Editing a minibinder against chorismate mutase

The target was a chorismate mutase from Neisseriales, with this sequence: MLSNGYRKLSKILAISLLAITTNTYAAQCNTKSLDSMFNLMAQRNSLMMGVAAYKYIKKSSVYDSKQELTVLQNSLNTADTYQLNADKLMVFVQIQMDLSKQIQAQLIEHWKTLPSDAPDPAITPDISTLRAQIAAIDNKLYEQIATNVGNLKQCSKDTTLRQYTKAMQGIKGIPTDPDYNLVVIAALKNISK

The site was a mostly helical surface, hydrophobic in the middle and edged with charges. The starting binder, 63 residues long, laid two helices against it: DDDRADLKAIKFLKKFIREEDRRFEEIIDSGDDDGPDADIIIKLLKSFMEIIEDLFDELRSRR

Backbone model:
């Protein structure tokens, strides 16, 4: 009699403890916060069409090593401002610049192949306006990365990749190799470590 | 499969290292002795190697 009552109480207690433990230790991923950061990256990548148009019209290279080195040097100061690890931020900054170059190169190659799709100089945005918009996005983006350091740690790799991939949908020139998205996510999650 | 995803990310990171190594050679070949430019590329290369090492450590921890 008492032995059976004890076994029933023991089973109920074990089930309740597992349920409480699971709910208590489950970290909540904030996808809205991820999306705020990814939407800034998407806005930045969308501006690469205007930058590519400028470079196509001017017959300029998408590669500017001196400018990239300046951006990398400035990212050390940005990391200090937001209390981010400078080495880890610098990896992400370089990967983002490489993504930008790939978007621009693909668009320029498309316009060389199909000139009827090429940008109209009369309606192409001014390069100084585009650069100001990119700088404003970058400032907000680094703040959002700092805000999301904890969230990048808590969100699974699969959830983070899904939200990033969704945010990049419809942006012309995005690399078609889906494994590129993995390296972007790896660089971002590395900042949270 | 997390192992496959990490290996694919490592493959791309090695590609970025080769691109940055090429940039370093361009700076050296141009006779550039500005310490800041060469120093930043070396720091970037070390940082790419660290992220690769961390990914390998994660792979080992899952075995």
């Amino acid at each position: 009699m008492l032995s059976n009552g004890y076994r029933k109480l023991s089973k109920i207690l074990a089930i309740s403890l597992l349920a409480i433990t699971t709910n208590t230790y489950a970290a909540q991923c904030n996808t809205k916060s991820l999306d705020s950061m990814f939407n800034l990256m998407a806005q930045r990548n969308s501006l690469m069409m205007g930058v590519a148009a400028y470079k196509y019209i001017k017959k300029s290279s998408v590669y500017d090593s001196k400018q990239e080195l300046t951006v990398l040097q400035n990212s050390l100061n940005t990391a200090d401002t937001y209390q981010l690890n400078a080495d880890k931020l610098m990896v992400f900054v370089q990967i983002q610049m490489d993504l930008s170059k790939q978007i621009q190169a693909q668009l320029i190659e498309h316009w060389k192949t199909l000139p009827s799709d090429a940008p109209d100089p009369a309606i192409t945005p001014d390069i100084s306006t585009l650069r100001a918009q990119i700088a404003a996005i970058d400032n907000k983006l680094y703040e959002q990365i700092a805000t999301n350091v904890g969230n990048l740690k808590q969100c699974s790799k699969d959830t983070t990749l899904r939200q990033y991939t969704k945010a990049m949908q419809g942006i012309k020139g995005i690399p078609t190799d889906p494994d590129y998205n993995l390296v972007v996510i790896a660089a971002l999650k590395n900042i949270s470590k | 499969d997390d192992d496959r995803a990490d290996l694919k990310a490592i493959k791309f990171l090695k590609k970025f290292i080769r691109e940055e190594d090429r940039r370093f050679e361009e700076i050296i070949d141009s006779g550039d002795d500005d310490g800041p430019d060469a120093d930043i590329i070396i720091k970037l290369l070390k940082s790419f190697m660290e992220i690769i090492e961390d990914l390998f450590d994660e792979l080992r921890s899952r075995r």

Target Leu69, Met90, Val91, Ile95 and Val183 offered nonpolar packing around the polar Gln94, while target Glu68, Asp87, Lys157 and Asp179 offered charged partners. All structures and outcomes here were computed, and none was measured. Each mutant was made from the best design so far, the incumbent, and compared with it.

1. E20V+E50R replaced two glutamates near like charges: Glu20 lay on target Gln94 close to Asp98, and Glu50 sat near target Asp87. With both edits in the sequence, predicted affinity was far lower. No reliable pose emerged, so the contacts could not explain why removing apparent repulsions failed.

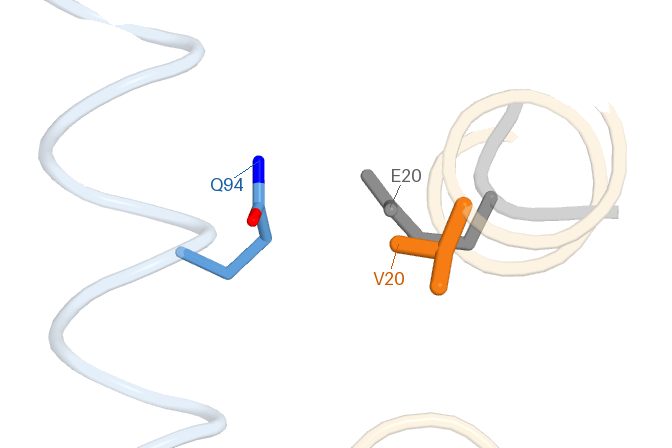
E20V beside target Gln94, with the old side chain gray, the new one orange and target residues blue. In every panel, a dashed line is a polar contact in that particular model; the text follows the consensus of the predictions, so the two can differ.

2. F12K+I40L changed Phe12, which rested on target Asp177, Asp179, Tyr180 and Val183, and Ile40, which met target Leu69, Leu72, Leu76 and Met90. The modelled interaction suffered badly. The binder could not be placed with confidence; lost aromatic packing was a plausible cause, though the pair did not isolate it.

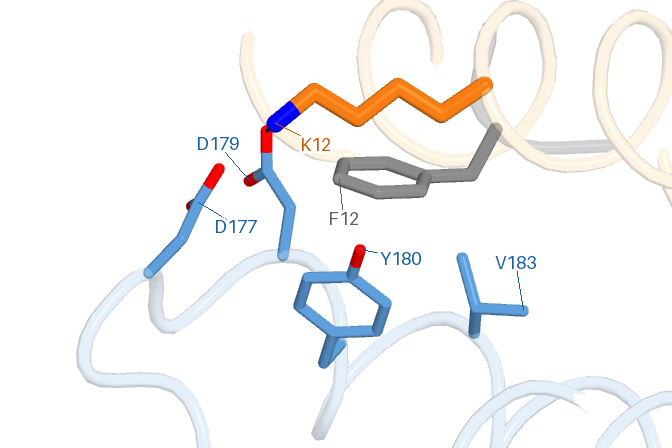
F12K with target Asp177, Asp179, Tyr180 and Val183.

3. I51P altered a residue in the binder's second helix that leaned on target Asn190. The edit was predicted to make binding far worse. There was no dependable pose, probably because proline lacks a backbone amide hydrogen and disrupts helices.

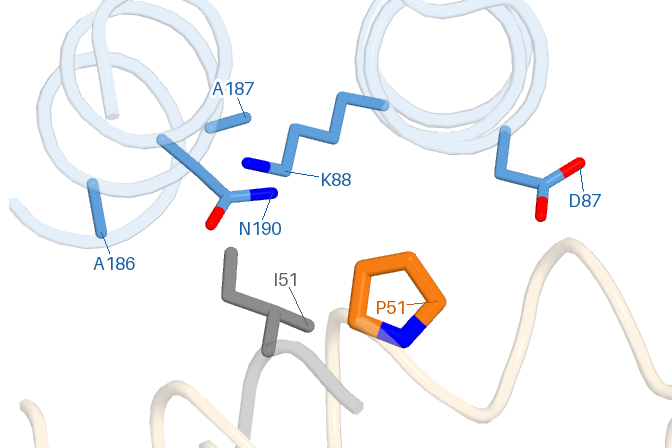
I51P overlaid on the earlier pose, near target Asp87, Lys88 and Asn190.

4. I27Q+S47A changed Ile27, which grazed target Leu69, and Ser47, which sat against target Asp87. Once both were in, predicted affinity was higher, and this mutant became the incumbent. Gln27 and Ala47 kept those contacts, while binder Ile51 gained packing on target Val91. Alanine may have steadied the helix, or glutamine better suited a marginal position.

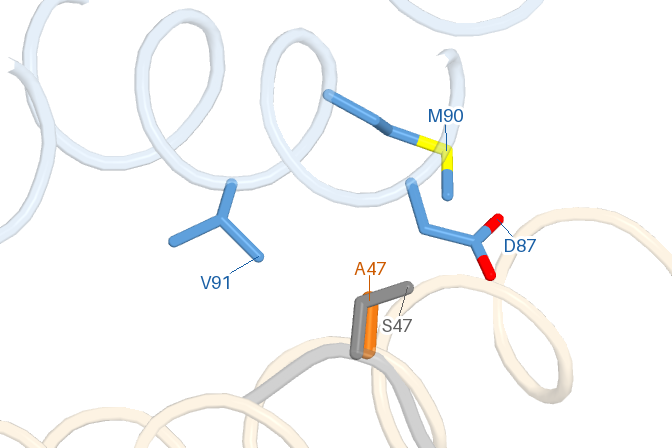
S47A with target Asp87, Met90 and Val91.

5. F12K, alone this time, replaced the first-helix ring lying on target Asp179, Tyr180 and Val183. The computed interaction suffered severely. Again no trustworthy pose appeared. A positive charge near the target's aspartate apparently could not substitute for a broad hydrophobic face.

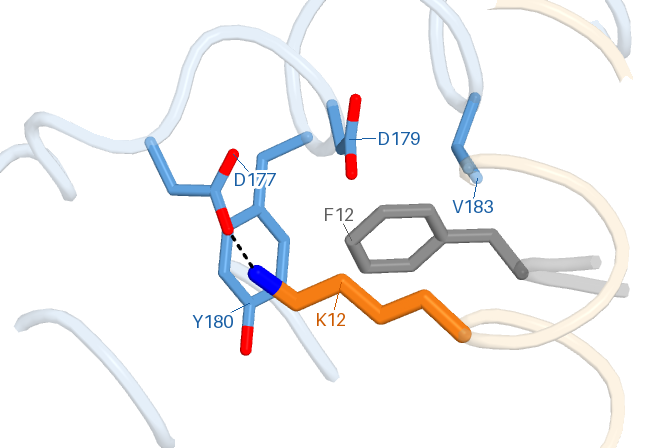
F12K beside target Asp179, Tyr180 and Val183.

6. K43R exchanged a second-helix lysine that touched target Leu76 and Met90 and formed a salt bridge with target Asp87. The edit made the design bind better in the prediction and was carried forward. Arg43 kept the bridge and the target Met90 contact, and now also packed against target Asp87. Its broad guanidinium group probably engaged that carboxylate more fully.

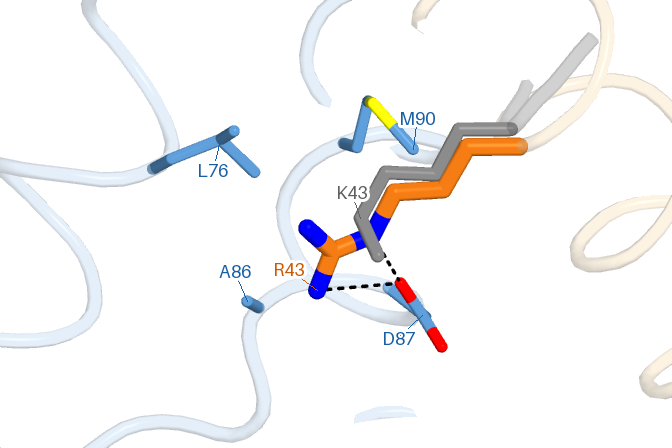
K43R with target Leu76, Asp87 and Met90.

7. E20T+R43K+F48R+L55I changed Glu20, now just brushing target Gln94; Arg43, paired with target Asp87; Phe48, seated on target Val91, Gln94 and Ile95; and Leu55, which had no steady partner. With these edits, expected affinity was far lower. The pose moved, and although Lys43 kept the bridge and Ile55 found packing, Arg48 only grazed target Val91. Putting a charge into the hydrophobic middle was the likeliest cause, but was not tested alone.

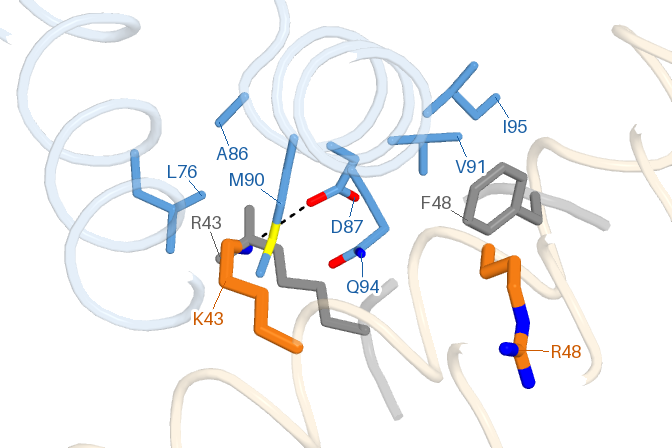
R43K and F48R with target Asp87, Met90, Val91, Gln94 and Ile95.

8. E20L+L55M put leucine in place of the glutamate skimming target Gln94, and methionine in place of the unengaged Leu55. The predicted interaction suffered greatly. Leu20 held no contact, Met55 scarcely reached target Ala186, and binder Leu13 and Arg23 came off target Val183 and Leu69, respectively. The new side chains seemed to unsettle more packing than they supplied.

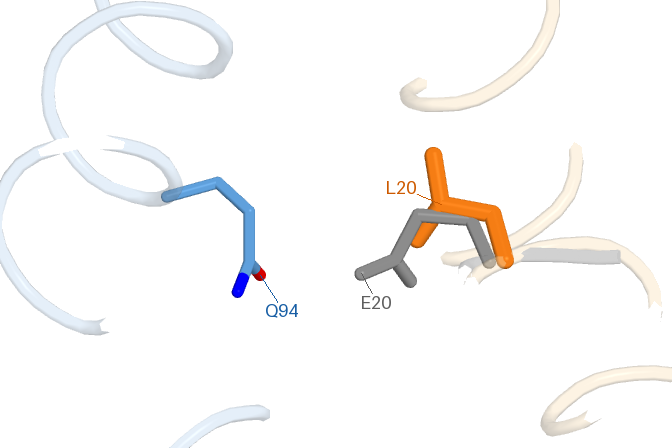
E20L beside target Gln94.

9. A9G removed a first-helix methyl group that lightly touched target Leu182, Val183 and Ala186. It made modelled binding far worse. The binder shifted, losing the bridge from its Asp6 to target Lys157 and the packing of its Lys8 on target Leu182. Glycine may have loosened the helix and spoiled a close fit.

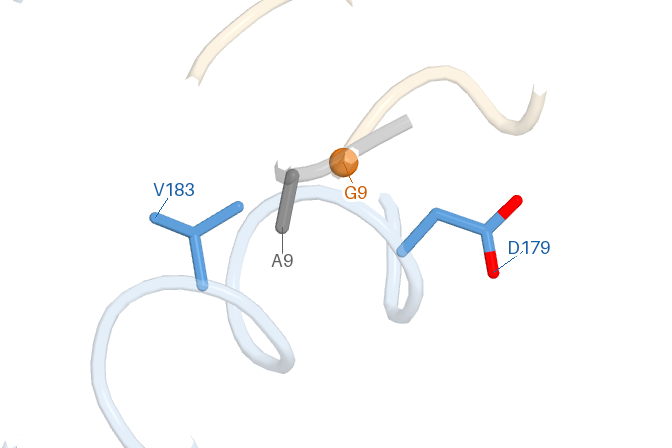
A9G near target Asp179 and Val183, with the old binder overlaid on the new pose.

10. R23W+R43W replaced two arginines. Arg23 bridged to target Glu68, lay on target Leu69 and hydrogen-bonded to target Gln94, while Arg43 held target Asp87 and Met90. Once the tryptophans were in, predicted affinity was much lower. No convincing pose remained, plausibly because bulky neutral rings could make neither salt bridge.

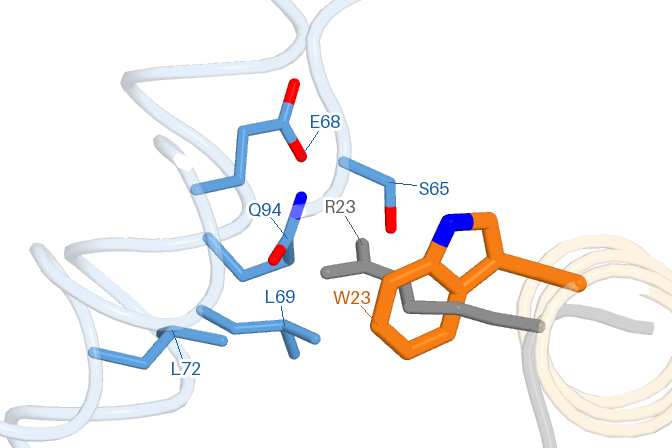
R23W overlaid on the earlier pose, near target Glu68, Leu69 and Gln94.

11. A9E+R23M+I41L+D54G changed Ala9 beside target Val183, Arg23 bridging to target Glu68, Ile41 on target Leu69, and Asp54 at the edge of target Asn190. The modelled interaction suffered heavily. In a shifted pose, Leu41 kept its partner, but Met23 lay on target Ser65 without arginine's polar bonds, Glu9 grazed target Asp179, and Gly54 had no lasting contact. Several edits could have contributed.

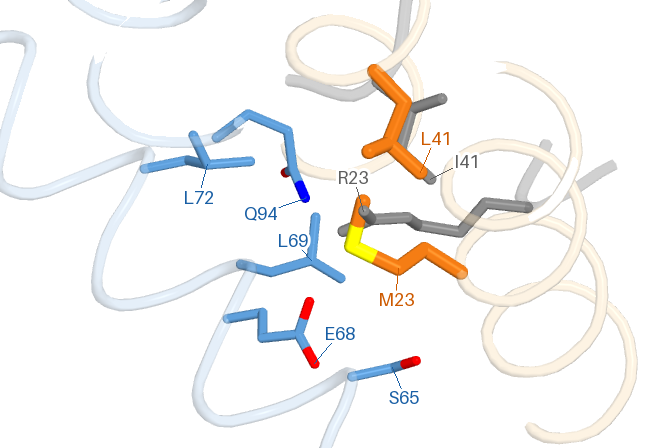
R23M and I41L with target Ser65, Glu68, Leu69 and Gln94.

12. R23F+R43V swapped the arginines paired with target Glu68 and Asp87 for nonpolar residues. The pair was predicted to make binding far worse. The pose was again uncertain. Since side chains smaller than tryptophan also failed, lost charge pairing seemed a better explanation than bulk, though neither position was isolated.

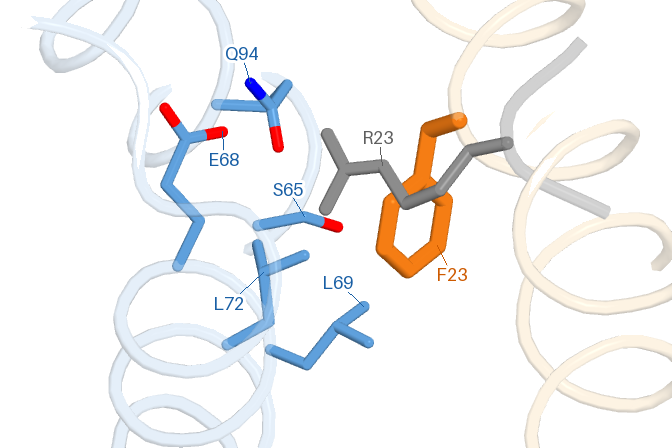
R23F overlaid on the earlier pose, near target Glu68, Leu69 and Gln94.

13. F12L+R43A changed the ring on target Asp179, Tyr180 and Val183 and the arginine on target Asp87 and Met90. With both edits, computed affinity was far lower. The binder had no reliable placement, perhaps because each helix had lost an anchor.

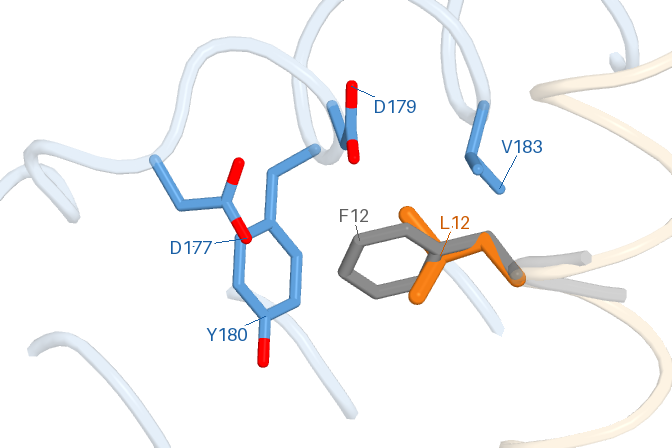
F12L with target Asp179, Tyr180 and Val183.

14. K8L replaced a first-helix lysine lying along target Asp179 and Leu182. The predicted interaction suffered sharply. Leu8 retained only target Asp179. New salt bridges formed elsewhere, but binder Asp6 lost target Lys157 and binder Leu13 lost target Val183. Lysine's long stem and charged tip probably suited this partly nonpolar, partly acidic patch better.

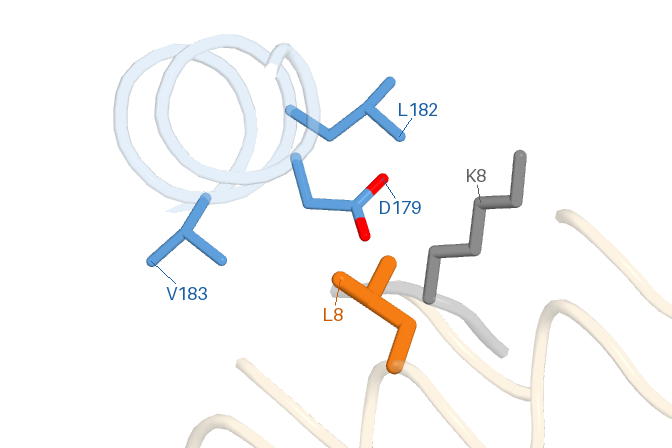
K8L with target Asp179, Leu182 and Val183.

15. K14R altered a first-helix lysine with no steady target contact. The edit left predicted binding about the same, and the incumbent stayed. Arg14 found no partner either, as might be expected away from the interface.

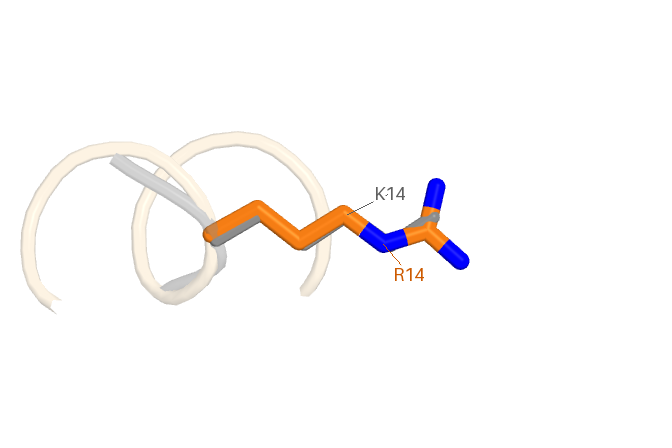
K14R, with no target residue near enough to draw.

16. A9D put a carboxylate where alanine brushed target Leu182, Val183 and Ala186. Once it was in the sequence, expected affinity was lower. Asp9 made no stable contact, the pose shifted, and the bridge from binder Asp6 to target Lys157 disappeared. Together with the glycine and glutamate mutants, this suggested a snug position suited to a small, uncharged helix former.

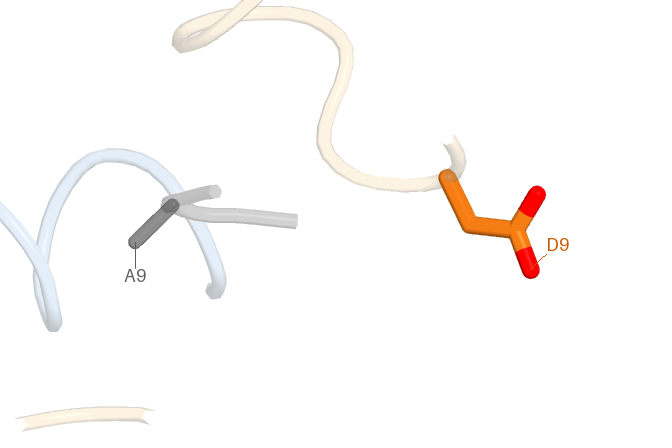
A9D, with the old binder overlaid on the new pose and no target residue near enough to draw.

17. D2E+F16L+I40L+I51V changed Asp2, near the like charge of target Asp158; Phe16, on target Ile95, Asp98 and Val183; Ile40, on target Leu69, Leu72, Gln73, Leu76 and Met90; and Ile51, on target Asn190. The modelled interaction benefited, and this mutant became the incumbent. Glu2 formed a salt bridge with target Lys157, Val51 met target Val91 and Asn190, and binder Asp54 gained a bridge to target Lys88 and a hydrogen bond to target Asn190. Leu16 kept only target Ile95, and Leu40 only target Leu69. The new polar contacts may have outweighed the reduced packing, but no single edit could be credited.

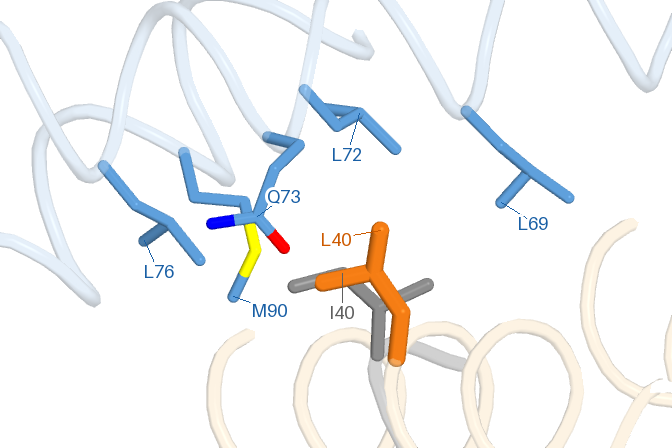
I40L with target Leu69, Leu72, Gln73, Leu76 and Met90.

18. R18A shortened a first-helix arginine that had no regular partner on the target. The edit made essentially no difference to predicted binding and was not kept. Ala18 also stayed clear of the target, suggesting that this side chain contributed little to the interface.

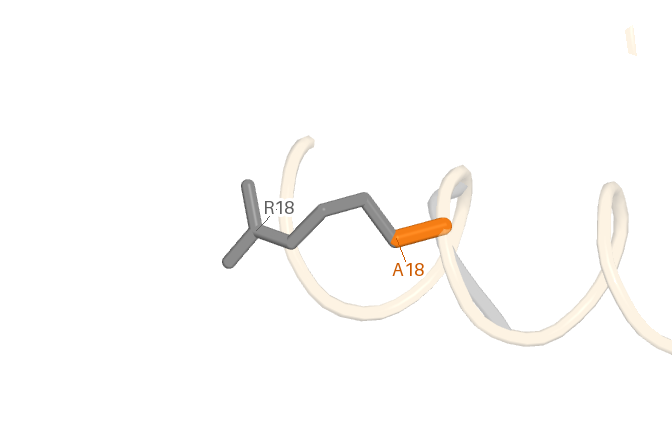
R18A, with no target residue near enough to draw.

The best design was mutant 17, which carried D2E+F16L+I27Q+I40L+K43R+S47A+I51V. Its interface was confidently modelled, and it was predicted to bind far better than the start.

Final sequence: DEDRADLKAIKFLKKLIREEDRRFEEQIDSGDDDGPDADLIIRLLKAFMEVIEDLFDELRSRR

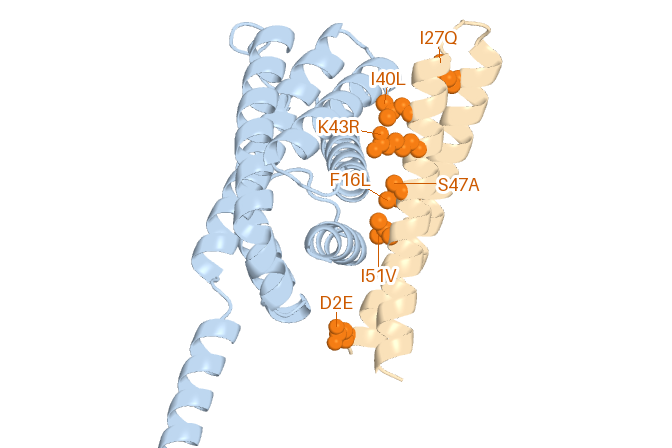
The final complex, with the target pale blue, the binder pale orange and side chains that differ from the start as orange spheres.

The predictions favored a hydrophobic center, with binder Phe12 and Leu13 at target Val183, Leu16 on target Ile95, Leu44, Phe48 and Val51 around target Val91, and Leu40 and Ile41 on target Leu69. Single edits supported phenylalanine at binder position 12, alanine at 9, lysine at 8 and arginine at 43. Ala47 and the other retained edits were supported only in combination.

Around that center, the predictions favored complementary charges: binder Arg23 and Arg43 against target Glu68 and Asp87, and acidic residues at binder positions 2, 6, 37, 54 and 58 facing target lysines. They disfavored lysine at binder position 12, glycine or an acid at 9, leucine at 8 and proline at 51, along with combinations that removed both bridging arginines, charged position 48 or replaced Glu20.